# A minibinder against a Pedobacter response regulatory domain

A lone phenylalanine is the only aromatic residue in this site on a response regulatory domain-containing protein from Pedobacter. It sits toward one end of a mostly helical surface, where isoleucines, leucines and prolines lie alongside acidic side chains.

The target sequence is: MNRKILIIDDDPIVLFLHETILDDSAKGAAVLTFESGTLAQEYIIKHKSEELLLLLDINMPVVNGWQLLDFLSTVSFQSEIAVLMVTSSVNDSDKEKALSYPMVNGFLIKPLTPEALLALLDSDRLRKFLE

The starting minibinder has 94 residues: SSLEGLPPEERERRRRIEARIYAKLLRRAAEAMRALIRESGGRATRELRALYRAFKRIIEDLERNVDPDPAAEILAEFAGFTAEMRDFFDRMAQ

Predicted starting complex, target first:
Amino acid sequence: MNRKILIIDDDPIVLFLHETILDDSAKGAAVLTFESGTLAQEYIIKHKSEELLLLLDINMPVVNGWQLLDFLSTVSFQSEIAVLMVTSSVNDSDKEKALSYPMVNGFLIKPLTPEALLALLDSDRLRKFLE
Amino acid sequence: SSLEGLPPEERERRRRIEARIYAKLLRRAAEAMRALIRESGGRATRELRALYRAFKRIIEDLERNVDPDPAAEILAEFAGFTAEMRDFFDRMAQ
Repeated sequence: MNRKILIIDDDPIVLFLHETILDDSAKGAAVLTFESGTLAQEYIIKHKSEELLLLLDINMPVVNGWQLLDFLSTVSFQSEIAVLMVTSSVNDSDKEKALSYPMVNGFLIKPLTPEALLALLDSDRLRKFLE
Repeated sequence: SSLEGLPPEERERRRRIEARIYAKLLRRAAEAMRALIRESGGRATRELRALYRAFKRIIEDLERNVDPDPAAEILAEFAGFTAEMRDFFDRMAQ
């Protein structure tokens, strides 16, 4: 199985919490954590044939979430890429901008909750990563 | 809530999964907090404070979203730990 869920956030507490919540529910994918956008970019460019779901924060140093979304737009993927923004930002402008990217399937306020995770089962595109 | 529109058996399945995830989150967070205290030699580090805030939020979410009997069962497992952490942080504030 070549499905991966990439948790991308510079806060190790967020990485810990999201990995814990997904570990039991993401039976259709392996869960990987990245503490920087740079490390995530390195993985992604080497794994363009994998089906990827990104749980992506916006506010990270060096390579932020916007820069990572722009990067994804430049890559020729051989498989499906989906992004769920999971961020501390509450402003409508950030939500509107994120959803303007074709690969972005949702915008959630971190931390991801069990209720929000289970609501993802209602998306045909995202459900395959969890089941 | 989003569960109201689902078939009864799917609602019950999701409730069980949700409760299991909350229990796992609390257990893993408690284990991590104890490890952080040991690693710091008993100090209240920034990481420990952040994880404790997350732990308390998980409890609040559990109480809000999980049926009372299953929630009480889960929280009983952590009542001693919660009291221990409250005392720990009270001592650190002095």

All the structures and outcomes here are computed predictions, and none comes from an experiment. Each trial makes one or more substitutions in the working design, the best one so far, and is judged against it. At the start, the binder lays its first helix across the site, from target Leu121 and Asp122 to that phenylalanine, Phe16, while its second helix reaches target Ile13 and Phe16.

## The target helix from Ile13 to Asp24

The first trial is R28N, and the binder is predicted to be looser than the working design. Binder Arg28, on helix 1, lies against target Phe16 and Thr20. Asparagine still reaches both, so the contacts alone do not explain the loss, though a shorter side chain may cover them less well. Arg28 stays.

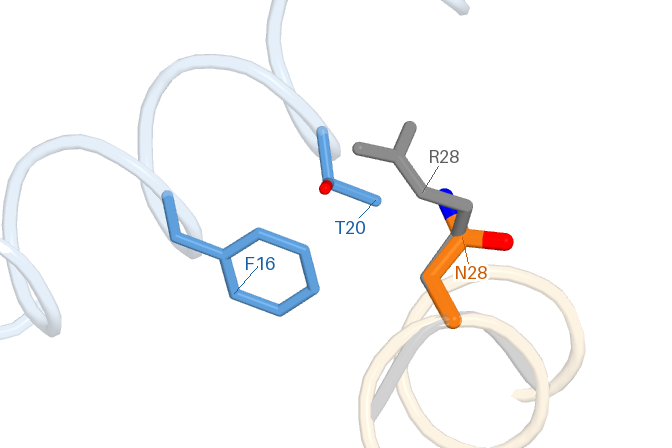
R28N beside target Phe16 and Thr20, with the old side chain in gray, the new one in orange and target residues in blue. Throughout, dashed lines are the polar contacts of just the one model drawn; the description keeps to bonds found in a majority of the models.

With R20Q, the modelled interface is likely worse than that of the working design. Binder Arg20, also on helix 1, forms a salt bridge with target Asp24, whereas glutamine finds no lasting partner. The positive charge probably matters at this acidic edge, and the arginine is kept.

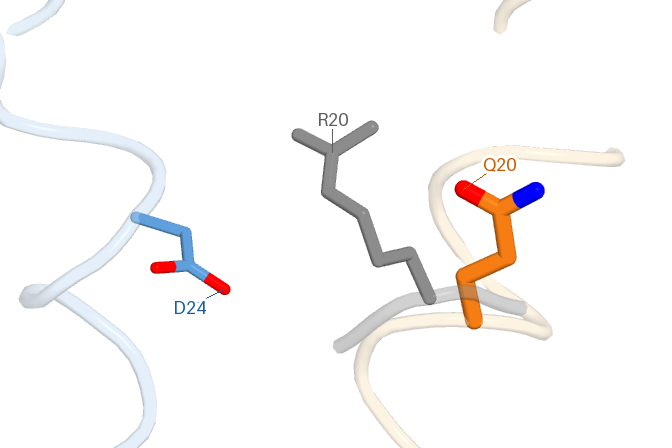
R20Q shown with target Asp24.

L25V is predicted to have no real effect on binding. In helix 1, binder Leu25 rests on target Leu17, Thr20 and Ile21, and the shorter valine reaches only the last two. The pose shifts: binder Arg28, Ala32 and Leu51 leave target Phe16, while binder Tyr22, Leu75 and Phe78 pick up target Glu115, Leu17 and Ile13, respectively. The gains seem to offset the losses, and Leu25 remains.

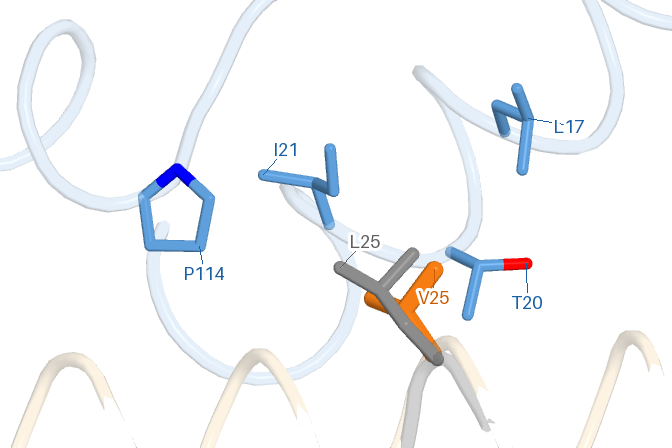
L25V among target Leu17, Thr20, Ile21 and Pro114.

Next comes P68G, which is expected to make the binder hold the target less tightly. Neither residue at this helix 3 position has a steady target contact, yet binder Arg14 comes away from target Leu121. Exchanging rigid proline for flexible glycine may loosen the binder's fold, with an indirect cost at the interface. The proline is retained.

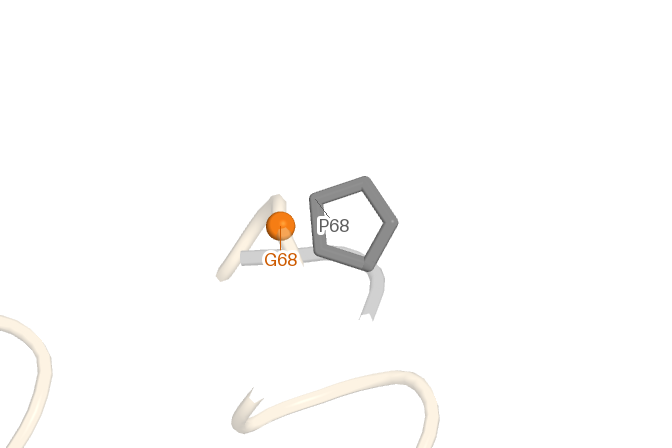
P68G, with no target residue near enough to draw.

For R28L, predicted binding moves sharply downward. Binder Arg28 had covered target Phe16 and Thr20, but the leucine variant cannot be placed reliably, leaving no new contacts to inspect. Since both a polar and a hydrophobic replacement do worse, the position may need arginine's reach, its charge or both. The substitution is dropped.

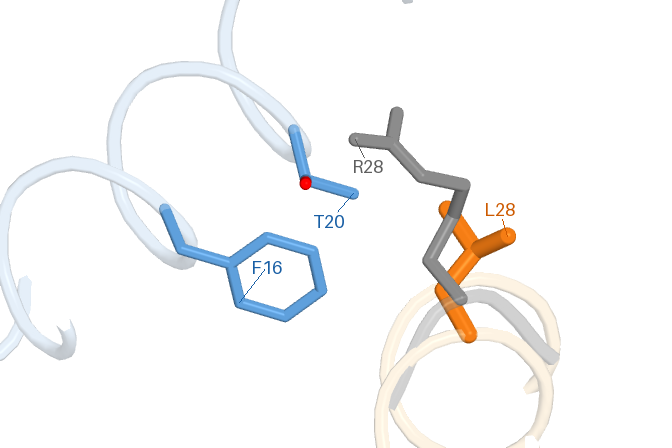
R28L alongside target Phe16 and Thr20.

Combining R20Q, A50F and R57L gives a binder predicted to be far looser than the working design. Beforehand, binder Arg20 pairs with target Asp24, and Ala50 and Arg57 on binder helix 2 just graze target Ile13 and Pro111, respectively. Afterward, no dependable pose emerges. R20Q is already costly alone, and a bulky phenylalanine could add crowding, but the two helix 2 substitutions cannot be judged separately. None is kept.

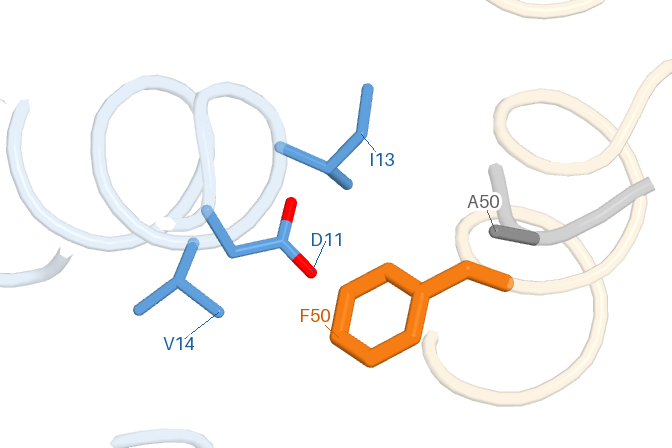
A50F near target Asp11, Ile13 and Val14.

## The hydrophobic centre and its acidic rim

With I21L, the computed interface is likely better than that of the working design. Binder Ile21, on helix 1, sits against the target's own Ile21 and Pro114, and leucine keeps both partners. The two side chains have the same size and similar hydrophobicity, so the gain may come from shape: leucine branches farther from the backbone, and it is also more comfortable in a helix. Leu21 joins the working design.

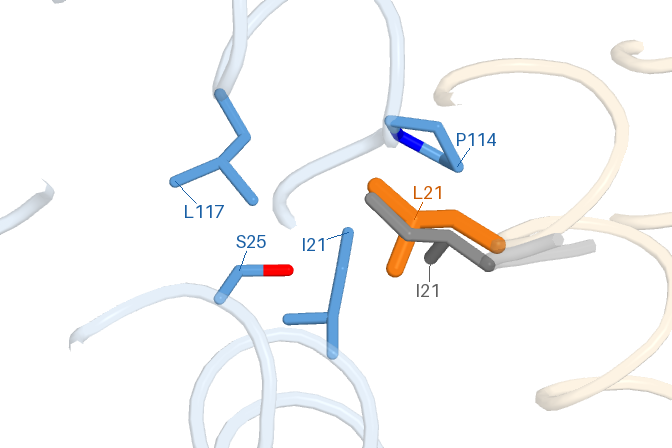
I21L surrounded by target Ile21, Ser25, Pro114 and Leu117.

E18D leaves predicted binding about where it was. Binder Glu18, on helix 1, now lies against target Glu115 and Leu118, while the shorter aspartate only brushes target Pro114. The nearby arginines trade roles: binder Arg14 loses target Leu121 and Asp122, binder Arg16 takes up target Leu118 and a salt bridge to Asp122, and binder Arg13 pairs with target Glu115. This acidic rim apparently accepts more than one arrangement of positive charges. Glu18 stays.

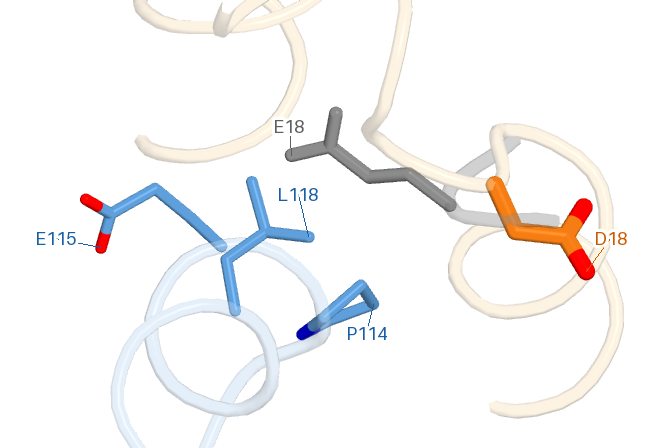
E18D with target Pro114, Glu115 and Leu118.

Together, K24T, A32K and P70T are expected to make the binder stick more tightly. On helix 1, binder Lys24 had lain against target Thr20, hydrogen bonded to its backbone and formed a salt bridge with target Asp24; threonine only skims those two residues. Farther along, binder Lys32 meets target Phe16 as alanine did, perhaps offering the ring more hydrocarbon surface. Position 70, on binder helix 3, has no steady target contact either way.

Elsewhere, binder Leu21 gains contact with target Asp24, and binder Glu18 leaves target Glu115, which may ease repulsion between the two acids. No single substitution can take the credit, and all three enter the working design.

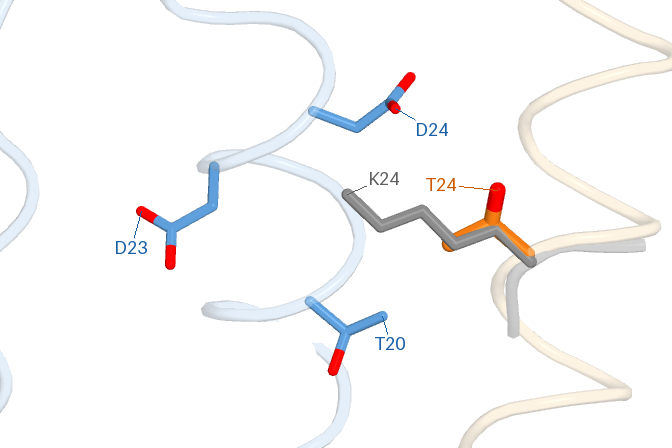
K24T beside target Thr20, Asp23 and Asp24.

For S1Y, R14H and R57Y together, the predicted direction is steeply downward. Binder Arg14, on helix 1, had contacted target Leu121 and paired with target Asp122, whereas histidine rests on target Leu118 instead. The tyrosines replace residues with no steady contact: binder Tyr1 grazes target Ala119, and binder Tyr57 leans on target Pro111. Binder Leu21 also loses target Ile21. An unreplaced salt bridge is a plausible cause, though this trial does not isolate it. The set is discarded.

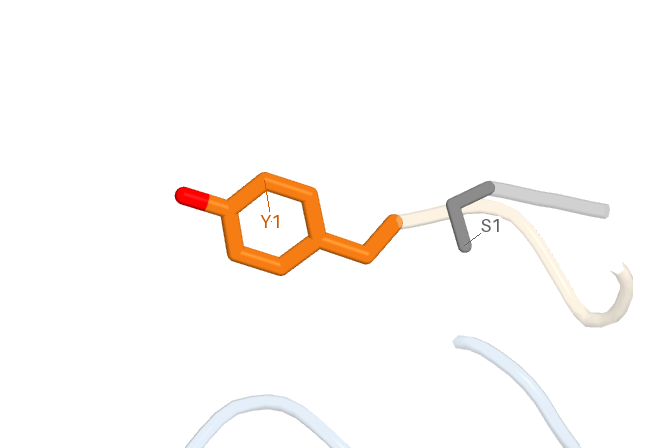
S1Y, with the old binder laid onto the new pose and no target residue close enough to draw.

E18Q, T24K and D90E give a binder predicted to be on par with the working design. Binder Gln18 keeps the contact with target Leu118 and adds a hydrogen bond to target Glu115. The restored binder Lys24 regains its bonds to the target's Thr20 backbone and Asp24, while position 90 on binder helix 3 stays out of contact.

Meanwhile, binder Leu25 gains target Leu17, but binder Arg20 loses its salt bridge and binder Leu21 leaves target Ile21 and Asp24. The binder's Lys24 and Arg20 may be competing for one carboxylate. The working design is unchanged.

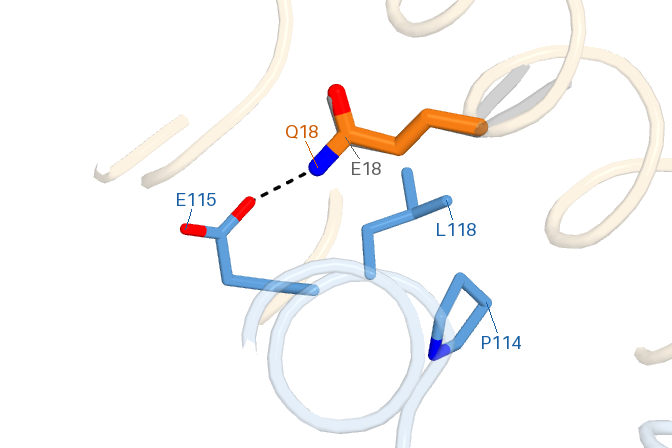
E18Q near target Pro114, Glu115 and Leu118.

## Around target Pro114, Glu115 and Leu118

With Y22L, the modelled interface is likely about as good as that of the working design. Both side chains at this helix 1 position cover target Pro114, so an aromatic ring seems unnecessary. On helix 2, binder Asp61 moves away from target Thr113 and Glu115, and binder Asn65 loses its hydrogen bond to that glutamate. Binder Arg14 gains a hydrogen bond to the backbone of target Leu118, while binder Glu18 approaches the like charge of target Glu115. With no net advantage, Tyr22 stays.

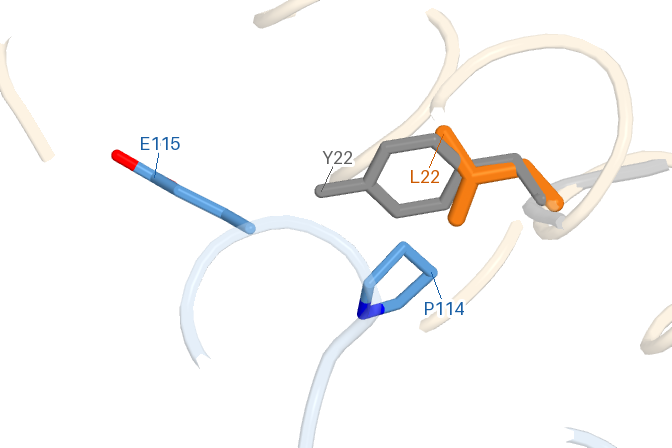
Y22L next to target Pro114 and Glu115.

The combination of Y22F, K32N and N65F is predicted to weaken binding greatly. Binder Phe22 still covers target Pro114, but binder Asn32 hardly reaches target Phe16, where lysine had rested. Binder Phe65 touches target Glu115 without asparagine's hydrogen bond, and binder Asp61 again leaves target Thr113 and Glu115.

Y22L shed that hydrogen bond and those Asp61 contacts without harm. The likelier causes are therefore poorer coverage of target Phe16 or a nonpolar ring against a carboxylate, although neither is tested alone. All three substitutions are dropped.

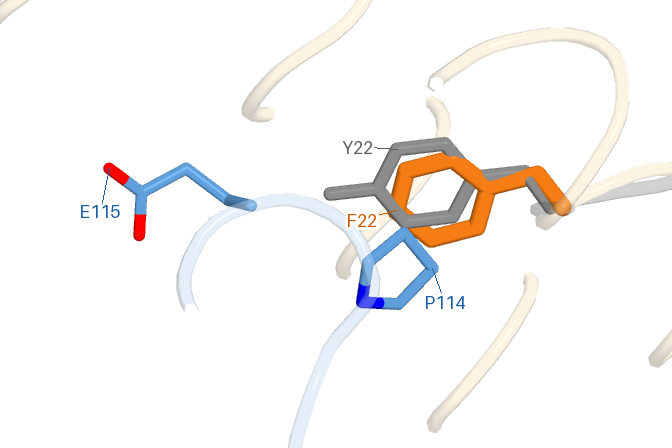
Y22F shown with target Pro114 and Glu115.

Put simply, I59L is expected to leave the binder sticking much as before. Neither side chain at this helix 2 position engages the target steadily. Binder Leu25 gains target Leu17, while target Glu115 loses both its hydrogen bond to binder Asn65 and its unfavorable closeness to binder Asp61. The conservative exchange seems to be tolerated, but it is not carried forward.

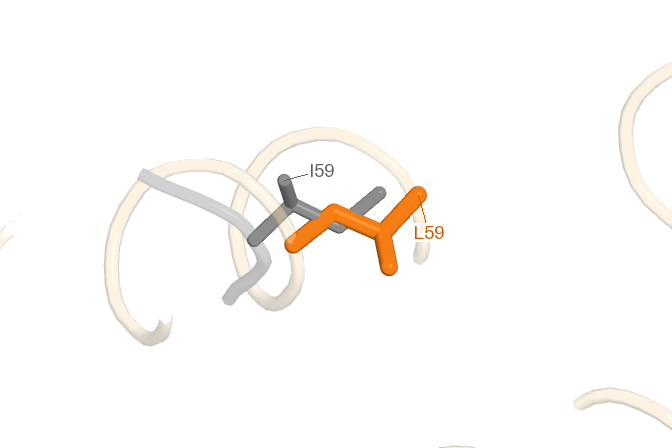
I59L, with no target residue within drawing distance.

For I17P, predicted binding goes down. Binder Ile17 lies against target Leu118, and proline does too. However, binder Arg14 loses target Leu121, and binder Leu21 trades target Ile21 for Leu118. Proline cannot donate the backbone hydrogen bond that a helix relies on, so it probably distorts helix 1 and displaces the residues a turn to either side. Ile17 is kept.

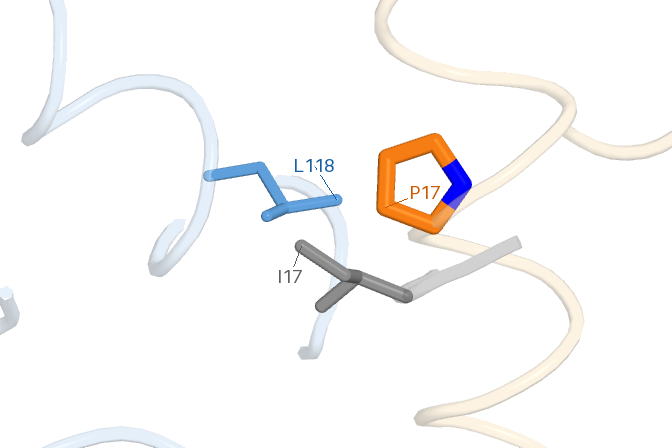
I17P beside target Leu118.

## The middle of the site and its two ends

With R20L, L21D and L51F, the binder is predicted to be far looser than the working design. Originally, binder Arg20 pairs with target Asp24, binder Leu21 touches target Ile21, Asp24 and Pro114, and binder Leu51 on helix 2 meets target Ile13. The variant has no trustworthy pose. On chemical grounds, L21D would put a negative charge on a hydrophobic patch beside an acid, just as R20L removes that acid's partner. The blame cannot be divided among the three, and none is adopted.

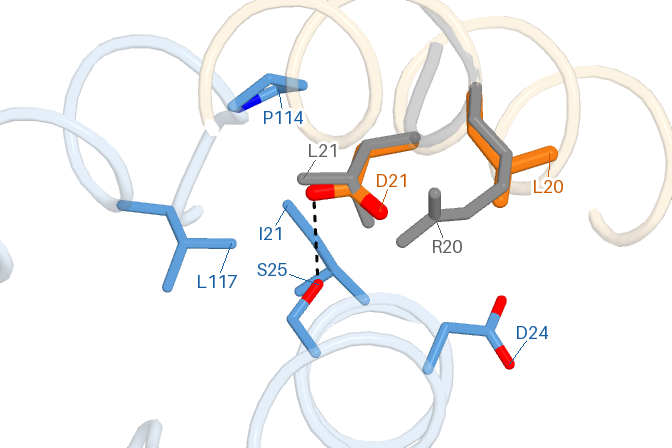
L21D and R20L with target Ile21, Asp24, Ser25, Pro114 and Leu117.

The computed interface for S2R is likely level with that of the working design. Binder Ser2, in the N-terminal loop, only brushes target Asp122. Arginine forms a salt bridge with it and also lies against target Ala119. An exposed ion pair on a mobile terminus may gain little once the costs of shedding water and ordering the chain are paid. Ser2 remains.

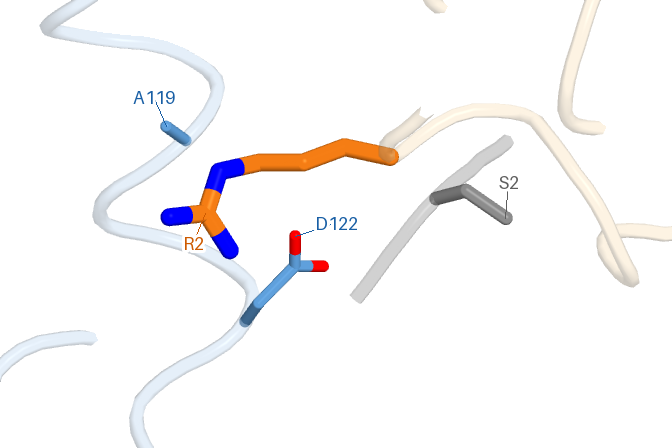
S2R alongside target Ala119 and Asp122.

L51Y has no appreciable effect on predicted binding. Binder Leu51 contacts target Ile13, and tyrosine extends that contact to target Phe16. Binder Leu25 also gains target Leu17, while binder Asp61 withdraws from target Thr113 and Glu115. There seems to be room for a ring at this end of the site, but no net reward for it, so Leu51 stays.

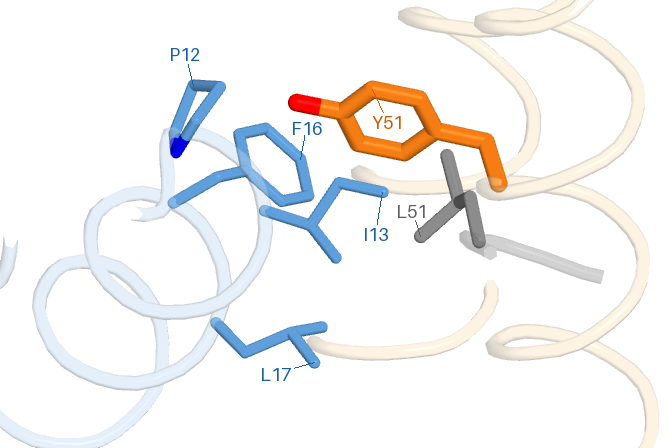
L51Y among target Pro12, Ile13, Phe16 and Leu17.

Together, L21Y, Y22I and N65Y are expected to make the binder stick much less tightly. In the working design, binder Leu21 fits against target Ile21, Asp24 and Pro114, binder Tyr22 shares that proline, and binder Asn65 hydrogen bonds to target Glu115. The variant cannot be positioned with any certainty. Tyrosine may be too large for the space leucine fills, but either of the other substitutions could contribute. The set is rejected.

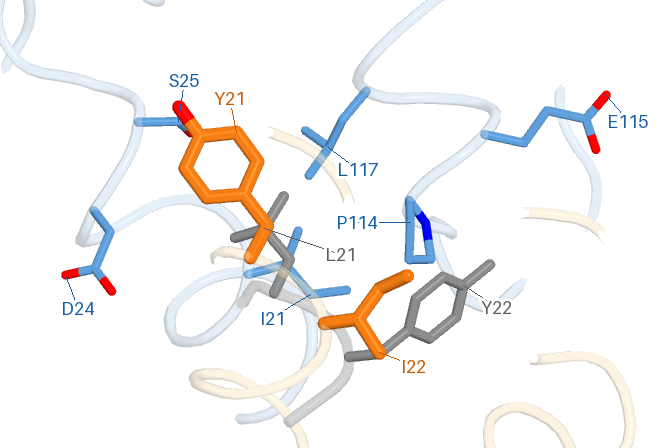
L21Y and Y22I with target Ile21, Asp24, Ser25, Pro114, Glu115 and Leu117.

## The whole interface

The best design overall carries I21L, K24T, A32K and P70T. It is predicted to bind better than the starting design, and its interface is modelled with confidence.

Its sequence is: SSLEGLPPEERERRRRIEARLYATLLRRAAEKMRALIRESGGRATRELRALYRAFKRIIEDLERNVDPDTAAEILAEFAGFTAEMRDFFDRMAQ

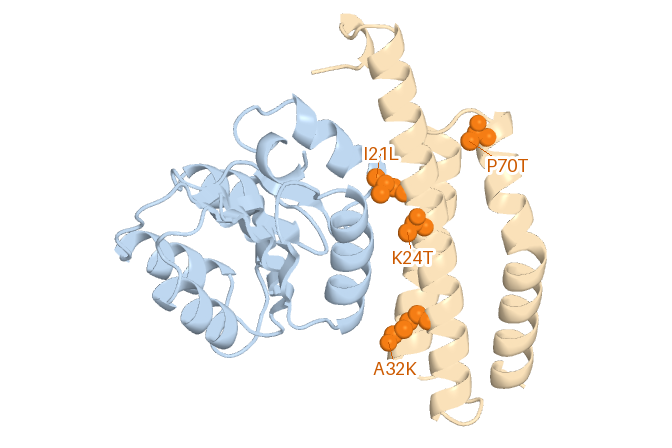
The final complex, with the target in pale blue, the binder in pale orange and side chains that differ from the start as orange spheres.

The predictions favor a binder helix with a hydrophobic middle. Binder Leu21, against target Ile21 and Pro114, is the one improvement traced to a single substitution. Around it, binder Ile17 covers target Leu118, binder Tyr22 covers target Pro114, and binder Leu25 spans target Thr20, Ile21 and Pro114. There is some latitude here: leucine serves about equally at binder position 22, as does valine at 25. On helix 2, either leucine or tyrosine at position 51 suits target Ile13.

On either side of that middle, the predictions favor long, basic side chains. Single substitutions support binder Arg20 opposite target Asp24 and binder Arg28 over target Thr20. The case for binder Arg14 at target Asp122 and binder Lys32 on target Phe16 rests on combined substitutions, as does that for the small, polar Asn65 of the binder beside target Glu115.

They disfavor proline at binder position 17, glycine in place of binder Pro68, and shorter, neutral replacements for binder Arg20 or Arg28. Less certainly, they argue against an acid or a large ring at binder position 21 and an aromatic at 65. Extra contacts at the ends of the site bring no clear predicted gain on their own, so the priority is a well-fitted aliphatic centre on an intact helix, with its flanking arginines preserved.